# Tuning a minibinder against an MGMT family protein

The target is an MGMT family protein.

Target sequence: MTLPAKVKKSKNLSPFEHVYEIVRKIPRGKVCTYGEISRRMNKRLSAAAVGWAMNALGNEKTVSKYNSDNVPWHRVINSKGKLSTHHESAELGDDGRPFKLQRVLLEKEGVRFGRDESIDLNEFLWTE

Starting binder: QSELFPENLTDDDLKVLEEYGMNAEKLKDKKTQRRIREEMLKKSKNGKISYGAQWKILKKVLN

Predicted complex (target, then binder):
């Protein structure tokens, strides 16, 4: 007979915290996909829900210790090696479109983009 | 994934929404599901919708 897990203190991360902690581990100069993050959390969340958690980062309603300054959100891309799907939903900021900011941040880390604006996952995917 | 907004979300997927403060129980209501599908269809292209666009619709509908 196994004791109920509810008696144990919360060592478990919330779904949000779990996503952000995995993303914080992505090395500089590497990228990860929404599906790979889902896989690394043993499919606790679907790729879609990982994407939602990434979109919640830095929102005024989040009061967690995680934000766009301490979570390297720019290292998360889609499975086609393209920058995030935030293009359709993004508001233009003073620095232009979110696509351009993510690209600038990745290029500063040595990530290269091909002519089709995709990243070669064979080279840059975090494989550890 | 081809579904605009799947009815097959896991309990943990729903917890993401609830931790953000959304009322995920509304997803059981057929009128709400229809509204979400209609909104997602408007934002879709070739039957695909970005996670960011999904997120904005969910915030609007489940607020």
């Amino acid at each position: 007979m196994t004791l109920p897990a509810k008696v144990k203190k919360s060592k478990n991360l919330s779904p949000f915290e779990h996503v952000y902690e995995i993303v914080r581990k992505i090395p500089r100069g590497k990228v990860c996909t929404y599906g790979e993050i889902s896989r690394r959390m043993n499919k606790r969340l679907s790729a879609a829900a990982v994407g939602w958690a990434m979109n919640a980062l830095g929102n005024e309603k989040t009061v967690s210790k995680y934000n766009s300054d301490n979570v390297p959100w720019h290292r998360v891309i889609n499975s086609k090696g393209k920058l995030s799907t935030h293009h359709e939903s993004a508001e233009l900021g003073d620095d232009g479109r979110p696509f351009k900011l993510q690209r600038v941040l990745l290029e500063k880390e040595g990530v290269r983009f091909g002519r089709d604006e995709s990243i070669d996952l064979n080279e840059f995917l975090w494989t550890e | 994934q081809s579904e605009l907004f799947p009815e097959n979300l896991t309990d943990d997927d729903l917890k993401v929404l609830e931790e953000y403060g959304m009322n995920a129980e509304k997803l059981k209501d057929k009128k709400t599901q229809r509204r979400i599908r209609e909104e997602m269809l408007k934002k879709s292209k070739n039957g695909k919708i970005s996670y960011g666009a999904q997120w904005k619709i969910l915030k609007k509908v489940l607020n």

Every structure and outcome here comes from computation, and no affinity has been measured.

## 1. How does the binder fare with lysine in place of Tyr20, valine in place of Lys48 and leucine in place of Ala53?

Result: Computed binding holds about level, so the starting binder remains the working design. Tyr20 lies against target Phe16 and hydrogen-bonds to target Asn59. In a shifted pose, lysine instead forms a salt bridge with target Glu60, which may offset that loss.

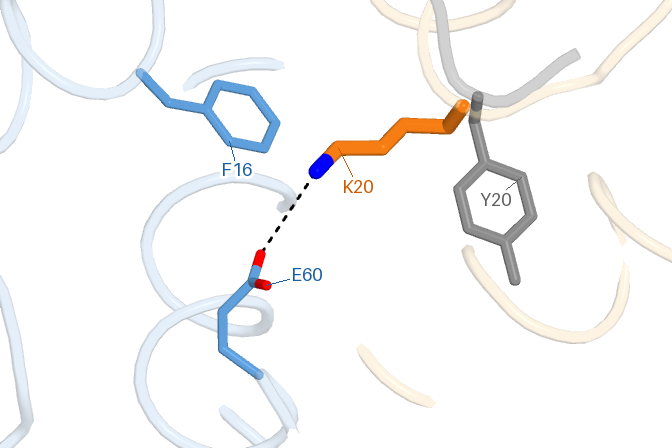
Lysine (orange) in place of Tyr20 (gray) is overlaid with target Phe16 and Glu60 (blue). Only one of the repeated predictions is pictured each time, with dashes for its possible hydrogen bonds; some don't hold up in repeat predictions, and the text doesn't count them.

## 2. What about valine in place of Thr10, glycine in place of Leu17 and tyrosine in place of Trp55?

Result: The variant badly underperforms in silico, with no reliable docking arrangement. Leu17 and Trp55 both rest on target Trp52. Glycine removes a side chain and tends to destabilize helices, making it a plausible contributor.

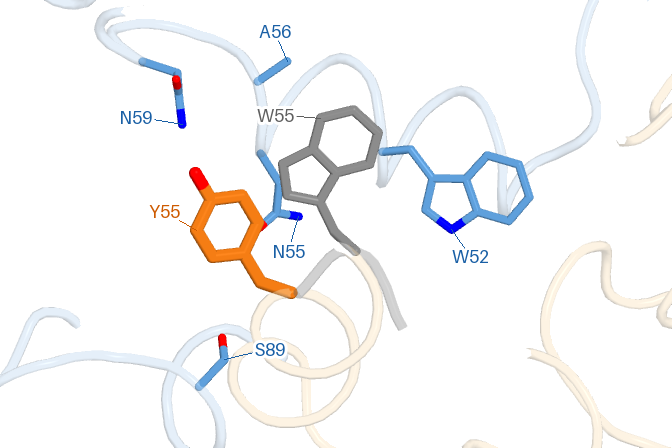
Tyrosine in place of Trp55 is overlaid on the earlier pose near target Trp52, Asn55 and Ala56.

## 3. What comes of serine in place of Leu9, aspartate in place of Ser50 and glycine in place of Ala53?

Result: Predicted binding is essentially unchanged, and the changes are dropped. Leu9's contact with target Trp52 disappears, but the pose moves and binder Glu3 hydrogen-bonds to target Ser79, perhaps compensating.

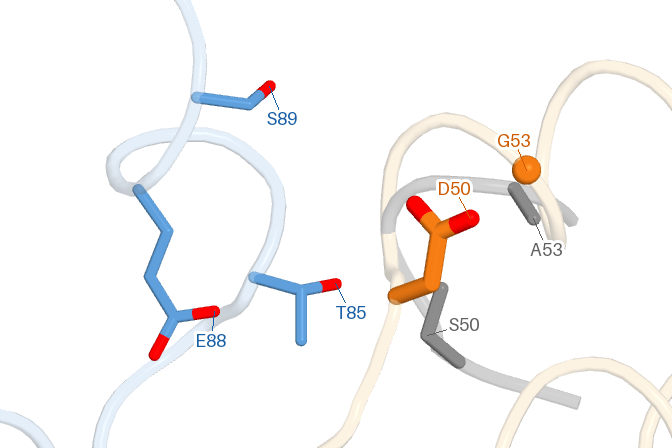
Aspartate in place of Ser50 and glycine in place of Ala53 appear with target Thr85, Glu88 and Ser89.

## 4. How about phenylalanine in place of Met22, threonine in place of Ser50 and methionine in place of Gln54?

Result: Computed binding goes down sharply, and the binder's placement becomes uncertain. Gln54 hydrogen-bonds to target Trp52, a role methionine probably cannot fill.

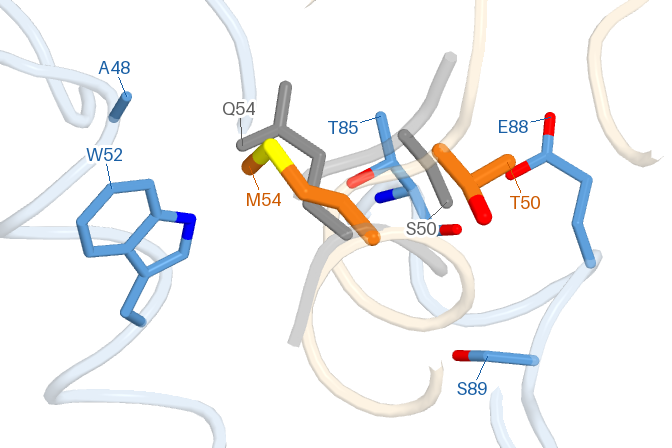
Threonine in place of Ser50 and methionine in place of Gln54 are overlaid on the earlier pose near target Trp52 and Thr85.

## 5. What happens with methionine in place of Leu9, lysine in place of Leu17 and leucine in place of Gln54?

Result: This step is predicted to impair binding severely and yields no trustworthy pose. All the replaced residues touch target Trp52. A charge amid its nonpolar packing and the loss of glutamine's hydrogen bond could both hurt.

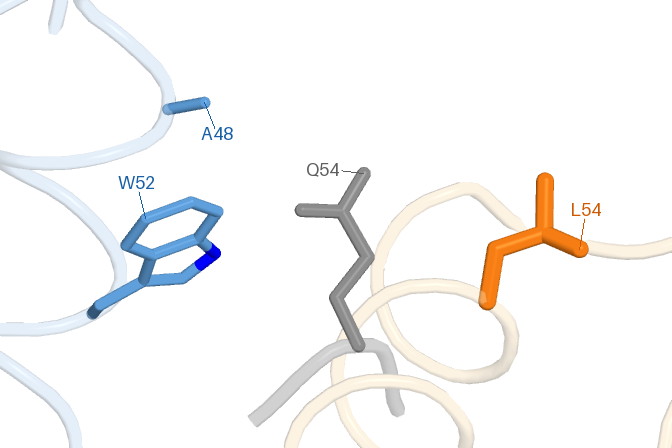
Leucine in place of Gln54 is overlaid on the earlier pose near target Ala48 and Trp52.

## 6. What about lysine in place of Ser50, asparagine in place of Tyr51 and leucine in place of Ala53?

Result: Computed binding falls steeply, leaving the pose unresolved. Tyr51, on the binder's fourth helix, covers target Tyr34, Ala47, Ala48 and Gly51. Asparagine is probably too small and polar for that patch.

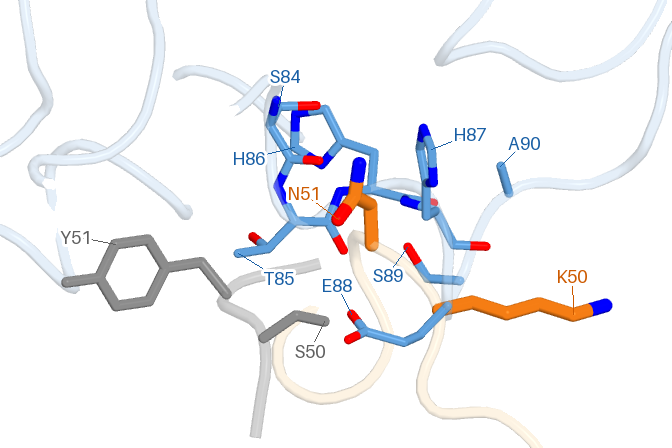
Asparagine in place of Tyr51 and lysine in place of Ser50 are overlaid on the earlier pose near target Ser84 through Ala90.

## 7. What comes of aspartate in place of Phe5, phenylalanine in place of Trp55 and glutamate in place of Lys56?

Result: Computed binding goes up sharply, and this becomes the working design. Position 5 lets go of target Trp52, while Phe55 keeps that contact but leaves target Asn55 and Ala56.

The binder resettles: Thr10 hydrogen-bonds to the backbone of target Arg44, and Asp12 and Val16 reach target Pro15. The smaller ring may permit this fit, though no single change can take the credit.

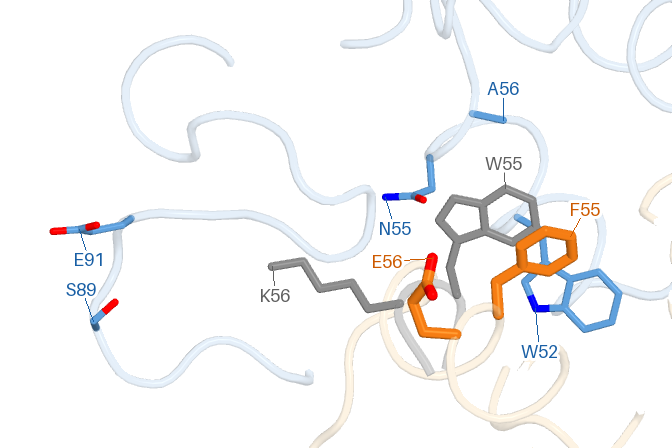
Phenylalanine in place of Trp55 and glutamate in place of Lys56 appear with target Trp52, Asn55 and Ala56.

## 8. How about lysine in place of Glu3, asparagine in place of Asp12 and serine in place of Asn46?

Result: In silico, the variant falls far short of the new working design. Neutral asparagine still touches target Arg44 but loses Asp12's salt bridge, and Thr10's hydrogen bond goes too. This target loop seems to favor a negative partner.

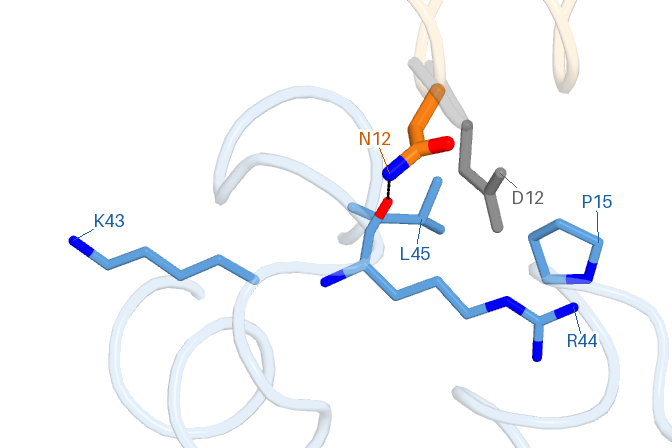
Asparagine in place of Asp12 appears with target Pro15 and Arg44.

## 9. What happens with serine in place of Glu3, tryptophan in place of Tyr20 and glutamine in place of Lys48?

Result: The changes are predicted to impair binding greatly. Tryptophan keeps target Phe16 and reaches target Ala56, Asn59 and Lys61, while binder Tyr51 slips off target Trp52. That slip may matter, but the contacts do not clearly explain so large a drop.

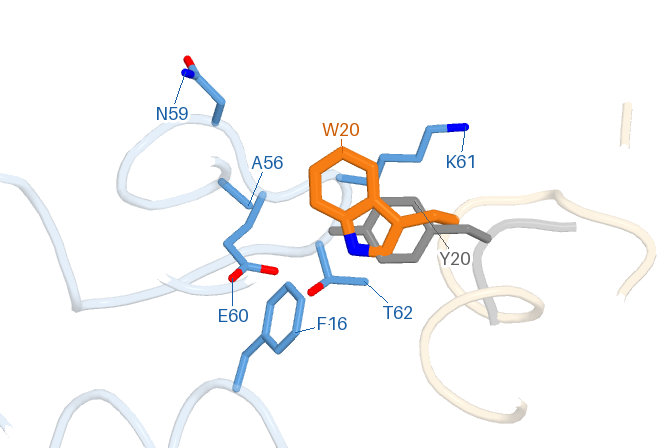
Tryptophan in place of Tyr20 appears with target Phe16, Ala56, Asn59 and Lys61.

## 10. What about glutamate in place of Asp13, aspartate in place of Gly52 and methionine in place of Gln54?

Result: Computed binding plunges, and no convincing pose emerges. Asp13 hydrogen-bonds to the backbone and side chain of target Ser46, a geometry the longer glutamate may miss. Losing Gln54 is again a suspect.

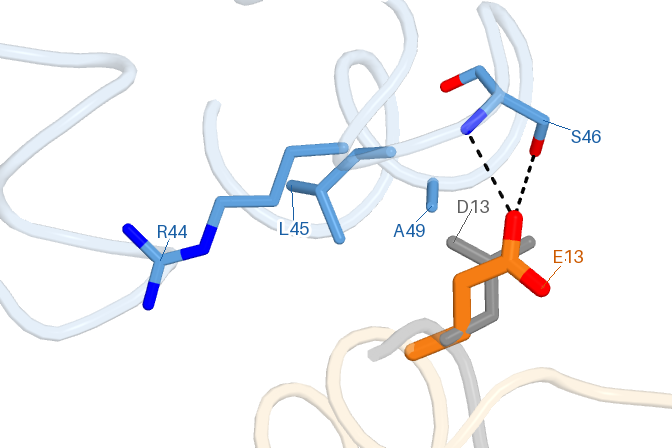
Glutamate in place of Asp13 is overlaid on the earlier pose near target Leu45 and Ser46.

## 11. What comes of isoleucine in place of Thr10, methionine in place of Leu17 and tyrosine in place of Asn46?

Result: This variant underperforms heavily in silico. Isoleucine leans on target Leu45 and Ser46 but lacks threonine's hydroxyl, and the hydrogen bond to target Arg44 vanishes. Methionine still meets target Trp52, so the lost bond looks the likelier cause.

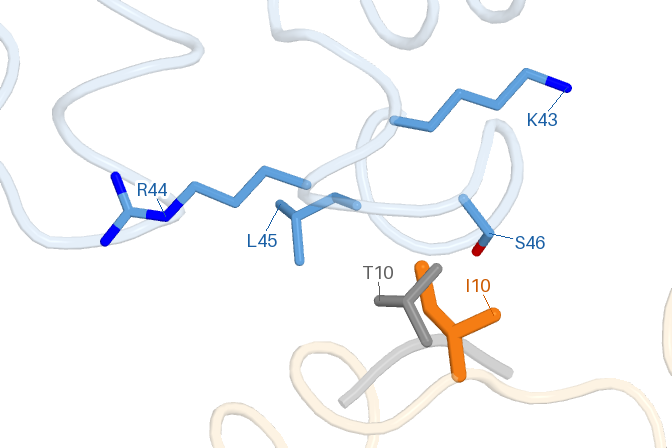
Isoleucine in place of Thr10 appears with target Arg44, Leu45 and Ser46.

## 12. How about leucine in place of Val16, leucine in place of Ser50 and phenylalanine in place of Tyr51?

Result: Predicted binding is far weaker, with no dependable pose to explain why. Leucine might crowd target Pro15 and Phe16, where Val16 sits, or Tyr51's hydroxyl might matter.

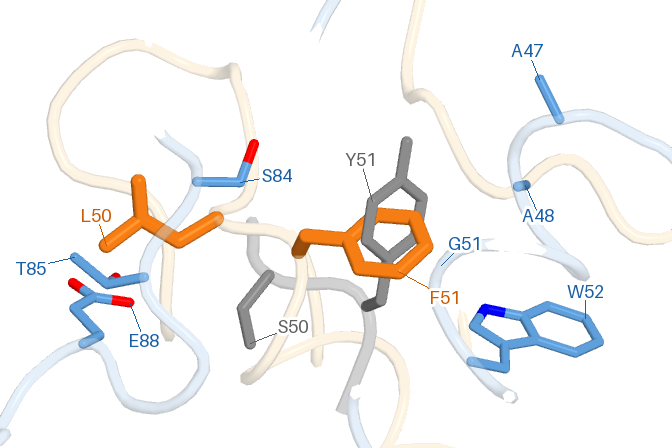
Phenylalanine in place of Tyr51 and leucine in place of Ser50 are overlaid on the earlier pose near target Ala48, Trp52 and Thr85.

## 13. What happens with aspartate in place of Ser2, leucine in place of Pro6 and glutamate in place of Arg34?

Result: The variant outperforms the working design in silico and replaces it. Ser2 only grazes the target, whereas aspartate, a good hydrogen-bond acceptor, meets target Asn78 and bonds to the backbone and side chain of target Ser79. Binder Leu4 also gains target Ala48. Leu6 and Glu34 make no lasting contact, so Asp2 is the likeliest contributor, though it is not tested alone.

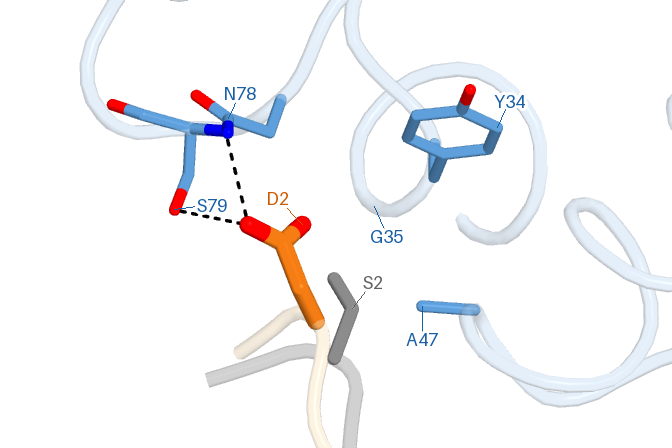
Aspartate in place of Ser2 appears with target Tyr34, Asn78 and Ser79.

## 14. What about asparagine in place of Asp2, valine in place of Leu4 and arginine in place of Gly52?

Result: Computed binding goes down steeply. Asn2 loses target Asn78 and Ser79, and the shorter Val4 loses target Ala48 and Trp52. Arginine finds target Asn55, Leu92 and Gly96, apparently without making up the difference.

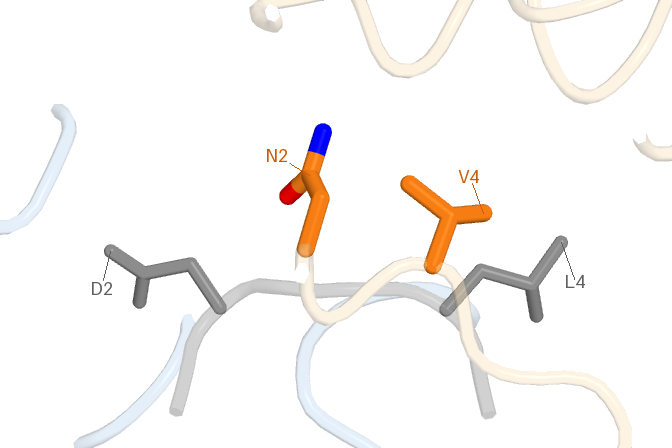
Asparagine in place of Asp2 and valine in place of Leu4 are shown as an overlay, with no target residue near enough to draw.

## 15. What comes of valine in place of Asp2, alanine in place of Gly52 and phenylalanine in place of Leu58?

Result: This step is predicted to impair binding markedly. Valine's side chain cannot hydrogen-bond to target Ser79, and in the shifted pose binder Leu4 and Tyr51 leave target Trp52. Releasing the binder's N-terminal loop again appears costly.

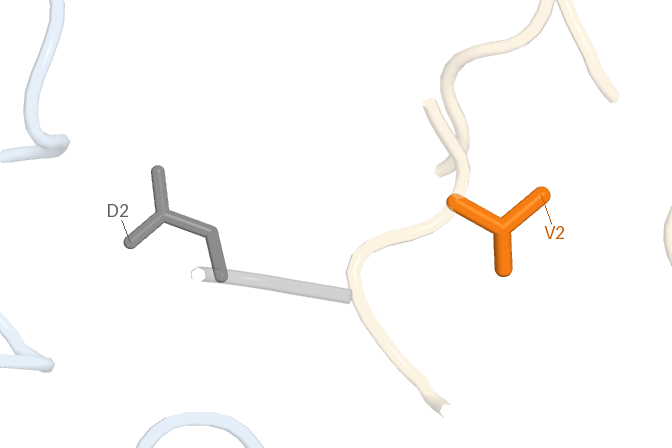
Valine in place of Asp2 is shown as an overlay, with no target residue near enough to draw.

## 16. How about valine in place of Ser50, isoleucine in place of Tyr51 and phenylalanine in place of Leu58?

Result: The variant underperforms in silico by a wide margin. Isoleucine keeps target Tyr34 and Gly51 but loses target Ala48 and Trp52, suggesting that a flat ring fits better. The binder also moves, and Asp2 releases target Ser79.

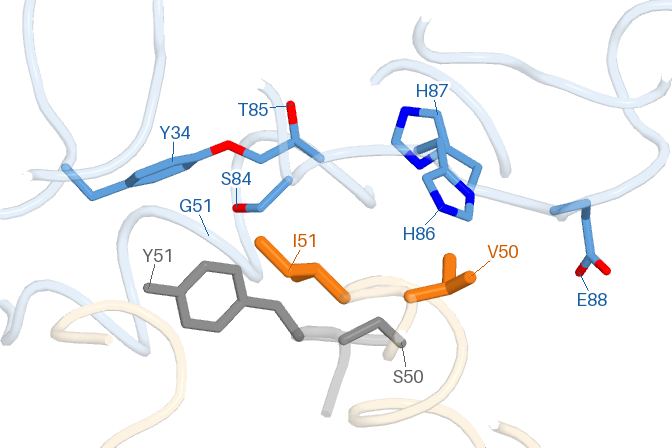
Isoleucine in place of Tyr51 and valine in place of Ser50 appear with target Tyr34, Gly51 and Thr85.

## What this target wants from a binder

The best design combines the changes from steps 7 and 13 and far outperforms the starting binder in silico.

Final binder: QDELDLENLTDDDLKVLEEYGMNAEKLKDKKTQERIREEMLKKSKNGKISYGAQFEILKKVLN

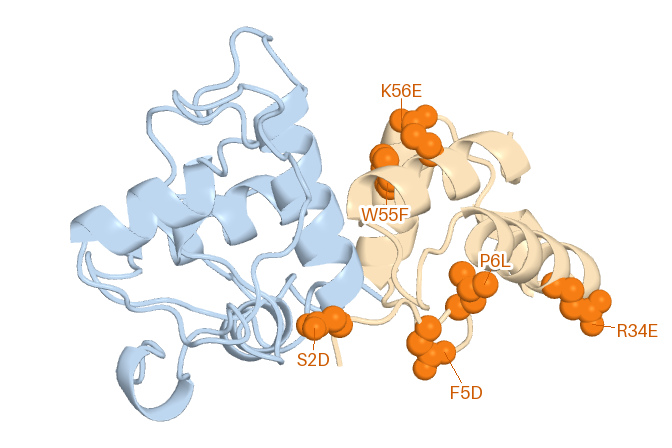
The final complex shows the target in pale blue, the binder in pale orange and the changed side chains as orange spheres.

The predictions favor surrounding target Trp52 with nonpolar and aromatic side chains from binder Leu4, Leu17, Tyr51, Phe55 and Leu58, plus a hydrogen bond from Gln54. Binder Val16 and Tyr20 extend the packing to target Phe16.

On the target's loops, they favor short polar partners: binder Asp2 for target Ser79, Thr10 and Asp12 for target Arg44, and Asp13 for target Ser46.

Because the changes come in groups, each preference is an inference. Still, the predictions argue against neutralizing Asp2 or Asp12, lengthening Asp13, making Thr10 or Gln54 nonpolar, and replacing Leu17 or Tyr51.